# A nanobody against a high-potential iron-sulfur protein

## The starting interface

The starting design is a 120-residue nanobody aimed at a high-potential iron-sulfur protein from Burkholderiales. Every structure here is predicted, and every outcome is calculated from those models rather than measured.

Target sequence: MPHHPTRRTLLRALPAVCLPAVGLSPLGAQAQSLPLLQEDNPTARQLGYVADALRVDRQRFTQYAPGQTCRNCELYGGEAADSQGGCQLFYGVEVKAAGWCSAWKPKAP

Starting nanobody: QVQLQESGGGLVQPGGSLRLSCAASGLTSNLLLASWYRQAPGKERELVATTYRVNDKTQYADSVKGRFTISRDNAKNTVSLQMNSLKPEDTAVYYCNLMALEELGLEEYWGQGTQVTVSS

Predicted complex (target, then binder):
Amino acid sequence: MPHHPTRRTLLRALPAVCLPAVGLSPLGAQAQSLPLLQEDNPTARQLGYVADALRVDRQRFTQYAPGQTCRNCELYGGEAADSQGGCQLFYGVEVKAAGWCSAWKPKAP
Amino acid sequence: QVQLQESGGGLVQPGGSLRLSCAASGLTSNLLLASWYRQAPGKERELVATTYRVNDKTQYADSVKGRFTISRDNAKNTVSLQMNSLKPEDTAVYYCNLMALEELGLEEYWGQGTQVTVSS
């Protein structure tokens, strides 16, 4: 089937950089998880990032709707079963799949 | 309305240097990442360099590591690419790409491109 993952060639065709490391952990001794984005990181605070969407500051982020998480965000690079994965906004860190931030947007159907 | 203007391209001999600049006008928000892409004739557009706000990390294509440096000046809303030790293979149109969080969500902006030609 066509690999429409190139849909953001201009943007972030580089999910391959994040995905191989995560997907190969059981097979390779050198595969290591990247550090997790910390909620107290200044950029994370500006984005309202939380590692668990149940803790979204809904007074500050009135656009939040229950069910929105990194797992179903267009920018998320993890697989469906992963508990964490890459995000196109960040390099060298991963986000929790159950998390959320104000840059959330739905995956294309 | 945000507009990006690239500058600093031109013709240079192998081994020379150029500094590309990307100035954003109308940008009022948090720049989350900035990148330079390039496209040579007959080739697909490729990522050259990215700088990330979250941890100030930079990422470079293998072909430019050690020769190119991306930098950002938040006070001037400017992103630059210093290109040293230029090679004929670096000949391409270079594009600035910015991602920023606006009131209505994440937005992506592209410049119009600036030509870099490395030739004897």

Numbering runs sequentially along each chain, without an antibody scheme. In CDR1, binder Leu32 and Leu33 rest on target Leu47 and Leu89, respectively. CDR2 covers target Leu89, Phe90 and Tyr91, touches Thr43, and hydrogen-bonds to Asn41, Gln46 and the Tyr91 backbone. In CDR3, binder Leu101 meets target Ser102 and Ala103, while binder Leu106 lies on target Leu89. The framework touches target Leu10 and Leu14.

Each mutant is built on and compared with the best design so far, called the template.

## Across the three CDRs

The interaction made by the p.Asn55Asp/p.Leu106Tyr mutant is predicted to gain greatly in strength over the starting design. The pose shifts, and binder residue 55, in CDR2, trades its hydrogen bond with the target's Tyr91 backbone for one with Asn41. Binder residue 106 leaves target Leu89 to lie against Glu74, Leu75, Ala103 and Lys105, hydrogen-bonding through the backbone with the last two. Binder Arg53 also gains target Thr43, and binder Glu107 forms a salt bridge with target Lys105. Neither swap can be credited alone, and both enter the template.

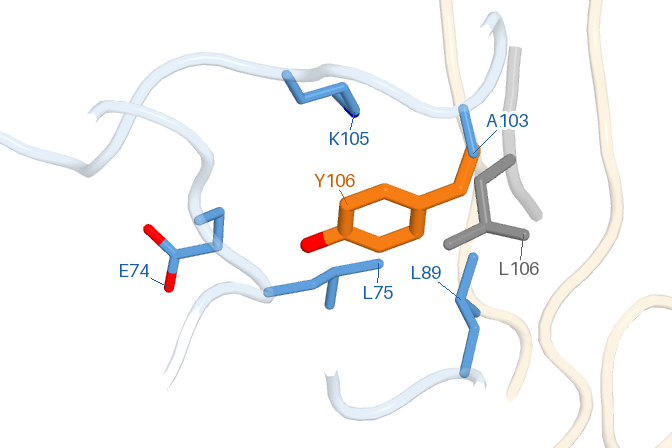
The p.Leu106Tyr swap near target Glu74, Leu75, Ala103 and Lys105, with the old side chain gray, the new one orange and target residues blue. Throughout, dashed lines are the polar contacts of just the one model drawn; the text goes by what most predictions agree on, which may be fewer bonds.

Once p.Leu33Arg is made, the modelled interaction is strengthened. Leucine rested on target Leu89, whereas the long, polar arginine hydrogen-bonds to the backbone of Gln88. Binder Met99 now touches target Leu89, so the design may gain a bond while keeping that greasy surface covered. Arg33 joins the template.

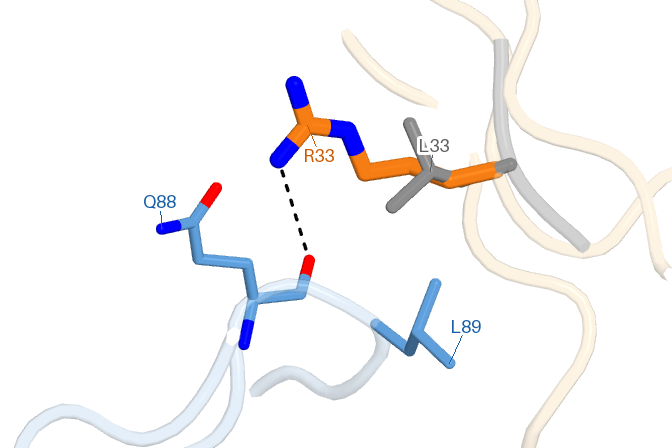
The p.Leu33Arg swap beside target Gln88 and Leu89.

The p.Asp55Thr swap is computed to destabilize the complex severely. Threonine gives up the hydrogen bond to target Asn41, instead touching Phe90, Tyr91 and Val93 and bonding to the Tyr91 backbone. These added contacts apparently cannot replace a short carboxylate accepting a bond from the asparagine.

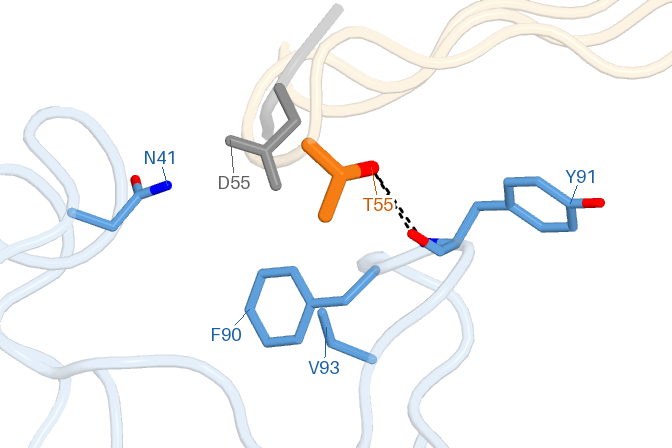
The p.Asp55Thr swap with target Asn41, Phe90, Tyr91 and Val93.

The p.Leu104Gly mutant keeps roughly the template's predicted strength. This CDR3 leucine only grazes target Gln63, Trp104 and Lys105, and glycine still brushes the last two. The side chain probably contributes little, and the template is unchanged.

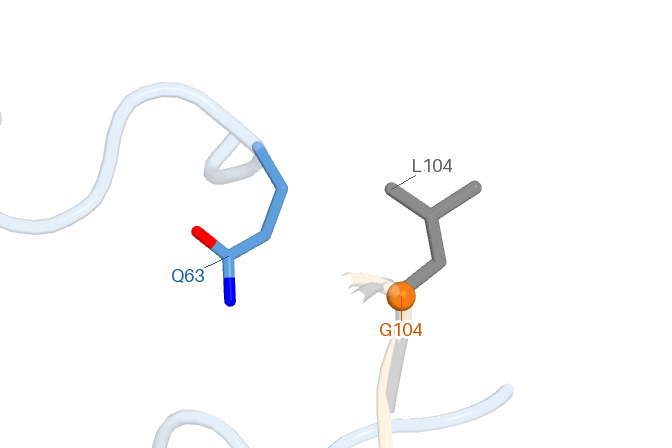
The p.Leu104Gly swap near target Gln63.

With p.Leu32Ile, the predicted interaction is badly undermined. Leucine spans target Leu47 and Leu89, but isoleucine reaches only Leu89. Binder Met99 also loses target Leu89, binder Leu101 loses target Ser102, and binder Tyr106 loses its backbone bond with target Ala103. The two side chains are similarly hydrophobic, so branching close to the backbone is the likely problem.

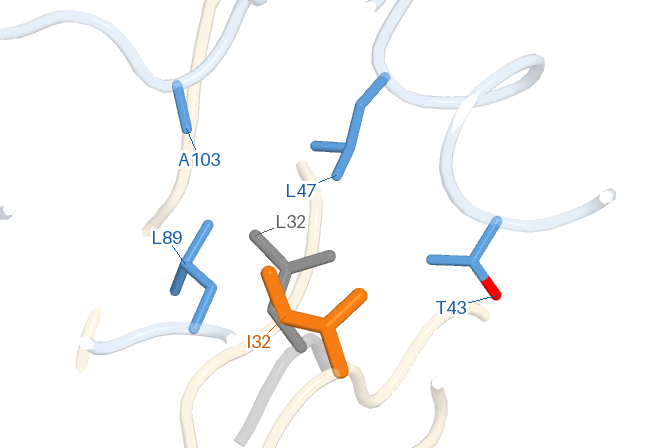
The p.Leu32Ile swap with target Thr43, Leu47, Leu89 and Ala103.

## CDR2 and the surface around target Phe90

In the model, p.Val54Tyr stabilizes the complex. Valine touches target Thr43 and Phe90, and the larger tyrosine keeps both while adding Leu37, Asn41 and Val93. Its ring seems to fill a largely hydrophobic patch that valine only partly covers. Binder Arg53 gains a backbone hydrogen bond with target Thr43, although binder Met99 leaves target Leu89. Tyr54 is carried forward.

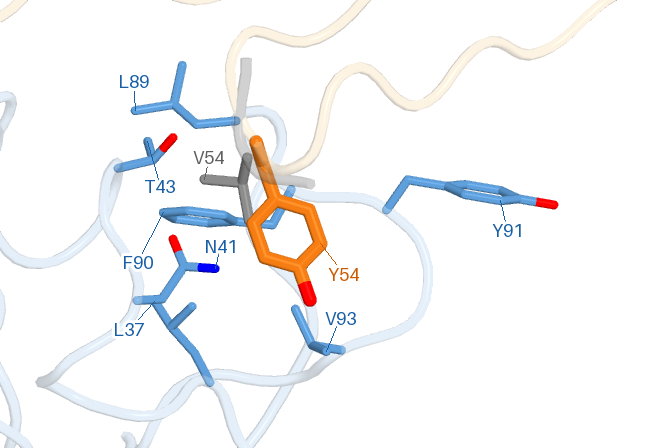
The p.Val54Tyr swap among target Leu37, Asn41, Thr43, Phe90 and Val93.

The p.Tyr52Thr/p.Asp55Ser mutant loses much of the template's predicted strength. Binder Tyr52 covers target Leu89, Phe90 and Tyr91, but the smaller threonine misses Phe90. Serine drops the bond to target Asn41 and scarcely reaches Tyr91. Binder Thr50 picks up target Tyr91, while binder Lys57 loses it and binder Arg53 leaves target Thr43. Either swap could be loosening the loop.

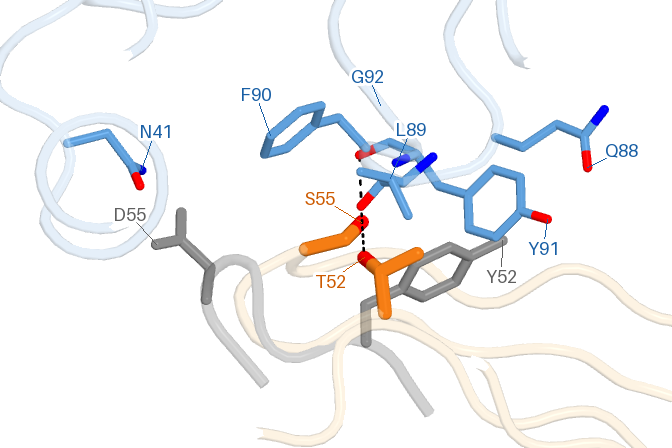
The p.Tyr52Thr/p.Asp55Ser swaps with target Asn41, Leu89, Phe90 and Tyr91.

## CDR3 and its partner loops

Once p.Leu101Glu is made, the modelled interaction is sharply weakened. Leucine nestles against target Leu47, Ser102 and Ala103, whereas glutamate merely skims Gln46, Leu47 and Ser102. A charge probably suits this partly nonpolar site poorly. Binder Arg53 and Gly105 gain hydrogen bonds, but binder Tyr106 loses target Glu74 and its backbone bond with Ala103.

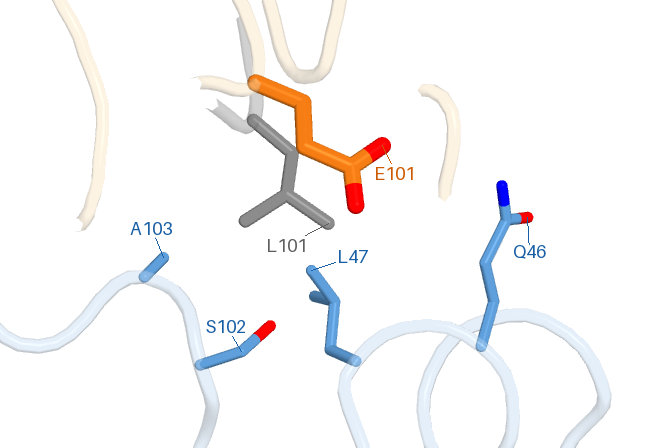
The p.Leu101Glu swap with target Gln46, Leu47, Ser102 and Ala103.

Together, p.Gln59Arg/p.Met99Phe leave the complex essentially unchanged in predicted stability. In CDR2, arginine lies on target Tyr91 as glutamine did. In CDR3, phenylalanine keeps methionine's contact with target Leu75 and adds Leu89. The extra contact brings no evident benefit in this pairing, and neither swap is kept.

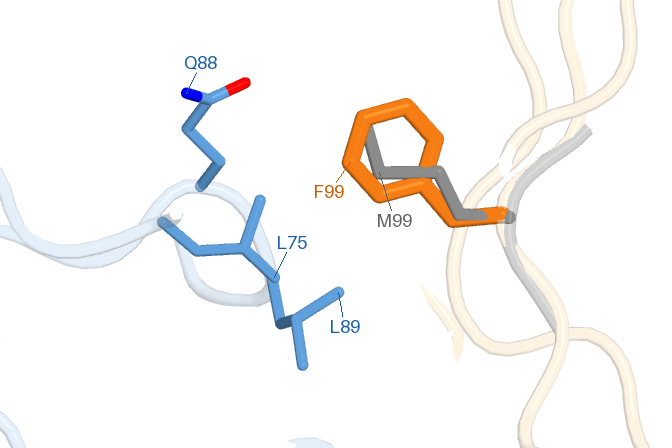
The p.Met99Phe swap beside target Leu75, Gln88 and Leu89.

The interaction made by the p.Tyr106His mutant is expected to match the template's closely. Histidine still lies against target Glu74, Leu75 and Lys105 and preserves the backbone bonds. It trades packing on target Ala103 for hydrogen bonds to that residue's backbone and to Glu74, while binder Met99 regains target Leu89. A smaller polar ring seems to serve equally well, and Tyr106 stays.

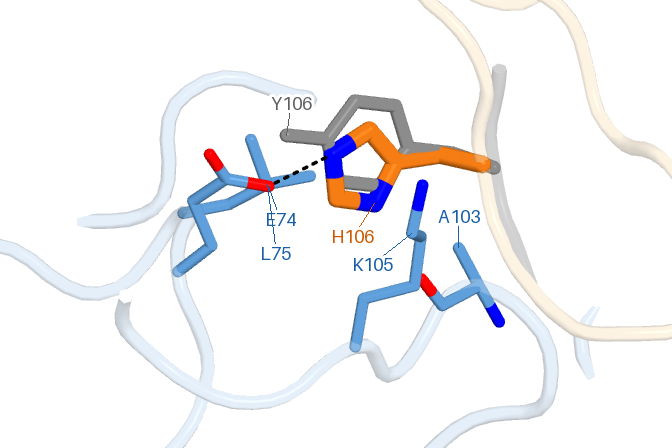
The p.Tyr106His swap with target Glu74, Leu75, Ala103 and Lys105.

With p.Asp55Thr/p.Tyr106Asp, the predicted interaction is severely undermined. No reliable pose emerges, so new contacts cannot be read. The swaps remove the aspartate that bonds to target Asn41 and replace the ring beside target Glu74 with a potentially repelling acid. Since Thr55 was already costly alone, Asp106's share is unknown.

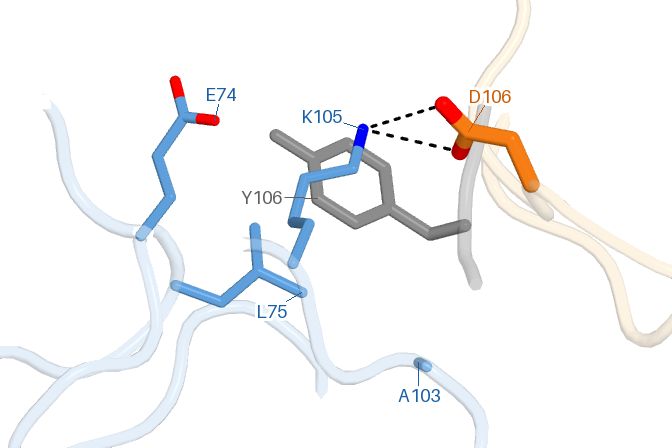
The p.Tyr106Asp swap near target Glu74, Leu75, Ala103 and Lys105.

The p.Tyr54Trp/p.Tyr106Thr pair is computed to destabilize the complex greatly. The model again cannot place the binder with confidence. Tryptophan may be too bulky for tyrosine's site by target Leu37 and Phe90, or threonine too small to span target Leu75 and Lys105, but both ideas remain conjecture.

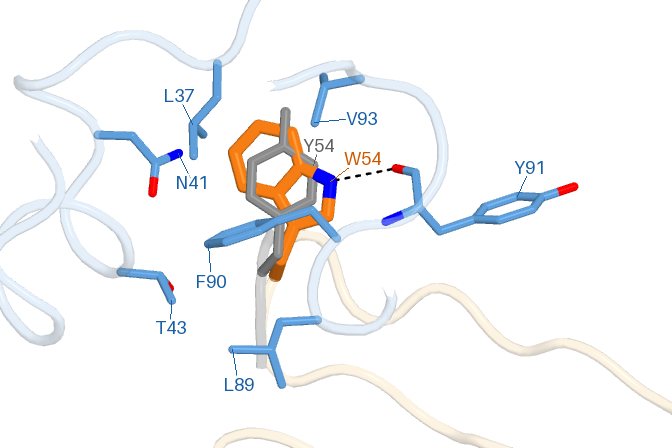
The p.Tyr54Trp swap with target Leu37, Asn41, Thr43, Phe90 and Val93.

The p.Tyr52Ile/p.Tyr106Lys mutant falls far below the template in predicted strength. Its pose is too uncertain for contacts to explain the loss. The binder gives up two rings, one over target Phe90 and Tyr91 and one against target Leu75 and Lys105. Neither a branched chain nor a flexible cation offers the same flat surface.

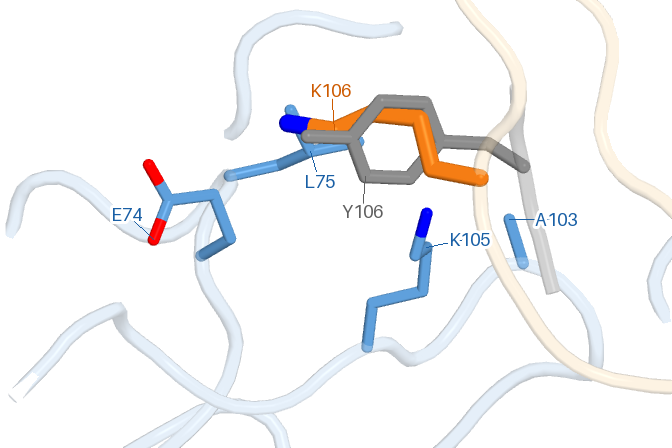
The p.Tyr106Lys swap near target Glu74, Leu75, Ala103 and Lys105, with the mutant laid onto the earlier design's pose.

Once p.Leu101Tyr/p.Glu103Ile is introduced, the modelled interaction is weakened. Tyrosine keeps target Leu47 and Ser102 and hydrogen-bonds to the serine, but loses leucine's contact with Ala103. Binder residue 103 only brushes target Gln63 in either form. Binder Gly105 gains a backbone bond with target Ser102, while binder Tyr106 loses target Glu74 and its backbone bond with Ala103. The bulky new ring may be displacing CDR3, though the swaps are not separated.

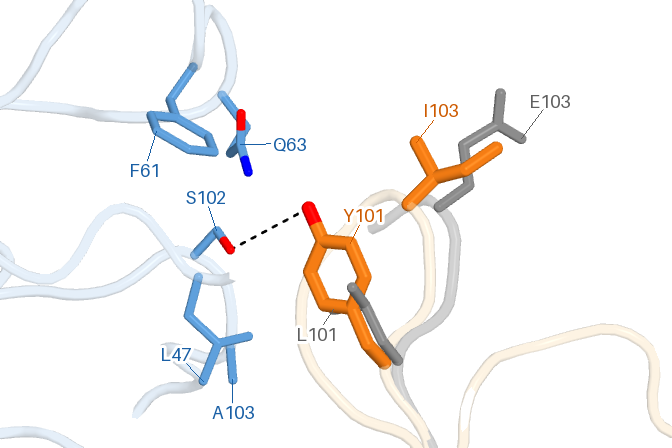
The p.Leu101Tyr/p.Glu103Ile swaps near target Leu47, Gln63, Ser102 and Ala103, with the old binder laid onto the new pose.

In the prediction, p.Gly105Ile/p.Tyr106Trp strongly destabilizes the complex. The binder adopts a different pose. Glycine skimmed target Ser102 through Lys105, whereas isoleucine makes no lasting contact. Tryptophan keeps target Leu75 and Lys105 and bonds to the Ala103 backbone, but loses Glu74 and tyrosine's backbone bonds. Lost glycine flexibility or the larger ring could be responsible.

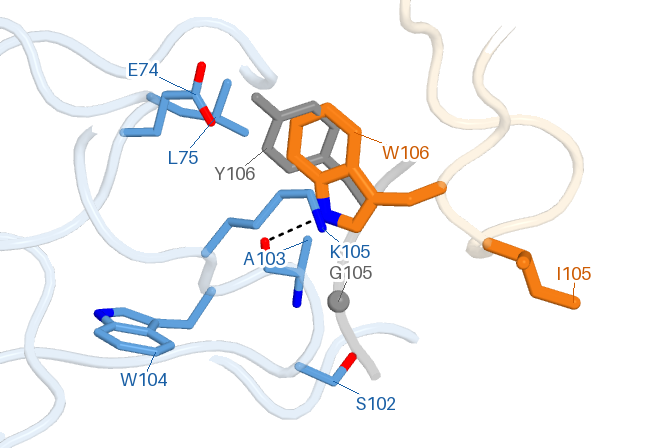
The p.Gly105Ile/p.Tyr106Trp swaps with target Glu74, Leu75 and Ser102 through Lys105.

The p.Leu101Gly mutant loses predicted strength against the template. Without a side chain, the position no longer holds target Leu47, Ser102 or Ala103. Binder Arg53, Glu102 and Glu103 find new polar partners, but binder Glu107 loses its salt bridge, and binder Tyr106 again loses target Glu74 and its backbone bond with Ala103. Those Tyr106 losses accompany every replacement of Leu101, suggesting that the leucine positions CDR3.

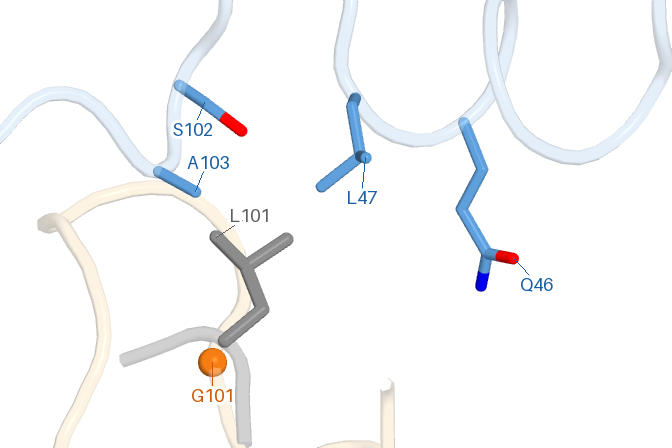
The p.Leu101Gly swap with target Gln46, Leu47, Ser102 and Ala103.

With p.Leu32Val/p.Asp55Glu, the computed interaction is heavily undermined. In a different pose, valine touches target Leu75 and Leu89 rather than Leu47 and Leu89. The longer glutamate retains aspartate's charge but has no stable contact in place of the bond to target Asn41. Both changes echo earlier losses at these positions, and neither can be blamed alone.

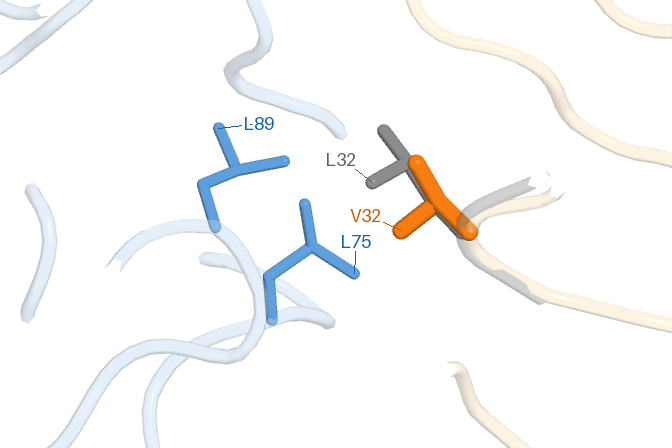
The p.Leu32Val swap near target Leu75 and Leu89, with the old binder laid onto the new pose.

## The whole interface

The best design carries p.Leu33Arg/p.Val54Tyr/p.Asn55Asp/p.Leu106Tyr. Its interface is modelled with confidence, and it is predicted to bind far better than the starting design.

Final nanobody: QVQLQESGGGLVQPGGSLRLSCAASGLTSNLLRASWYRQAPGKERELVATTYRYDDKTQYADSVKGRFTISRDNAKNTVSLQMNSLKPEDTAVYYCNLMALEELGYEEYWGQGTQVTVSS

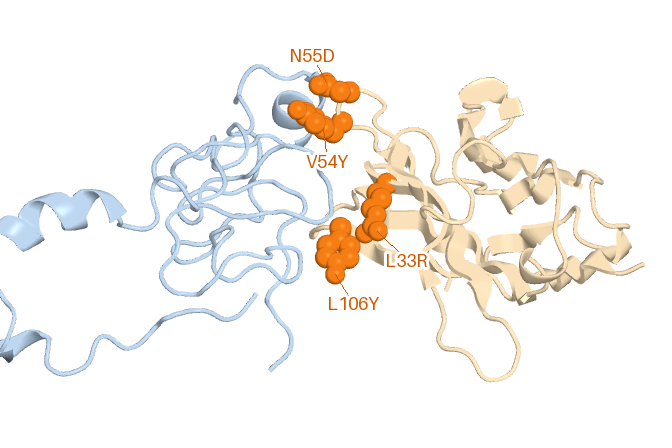
The final complex, with the target pale blue, the binder pale orange and side chains that differ from the start as orange spheres.

The predictions favor a binder that covers the target's hydrophobic residues with closely fitting side chains. That means leucine at binder position 32, spanning target Leu47 and Leu89, and leucine at 101, against target Leu47, Ser102 and Ala103. Tyrosine suits binder position 54, by target Leu37 and Phe90, and appears worth keeping at 52, over target Leu89 to Tyr91. Binder position 106 accepts tyrosine or histidine, with backbone bonds to target Ala103 and Lys105.

The favored polar contacts pair binder Arg33 with target Gln88, binder Asp55 with target Asn41, and binder Glu107 with target Lys105. Binder position 104 tolerates losing its side chain, and 59 and 99 tolerate the pair of swaps tried.

The models argue against β-branching at binder position 32, replacing Asp55, and putting an acid or glycine at 101. Tyrosine at 101, tryptophan at 54 or 106, isoleucine at 105, and nonaromatic replacements at 52 or 106 also fare poorly, although each is seen only alongside another swap.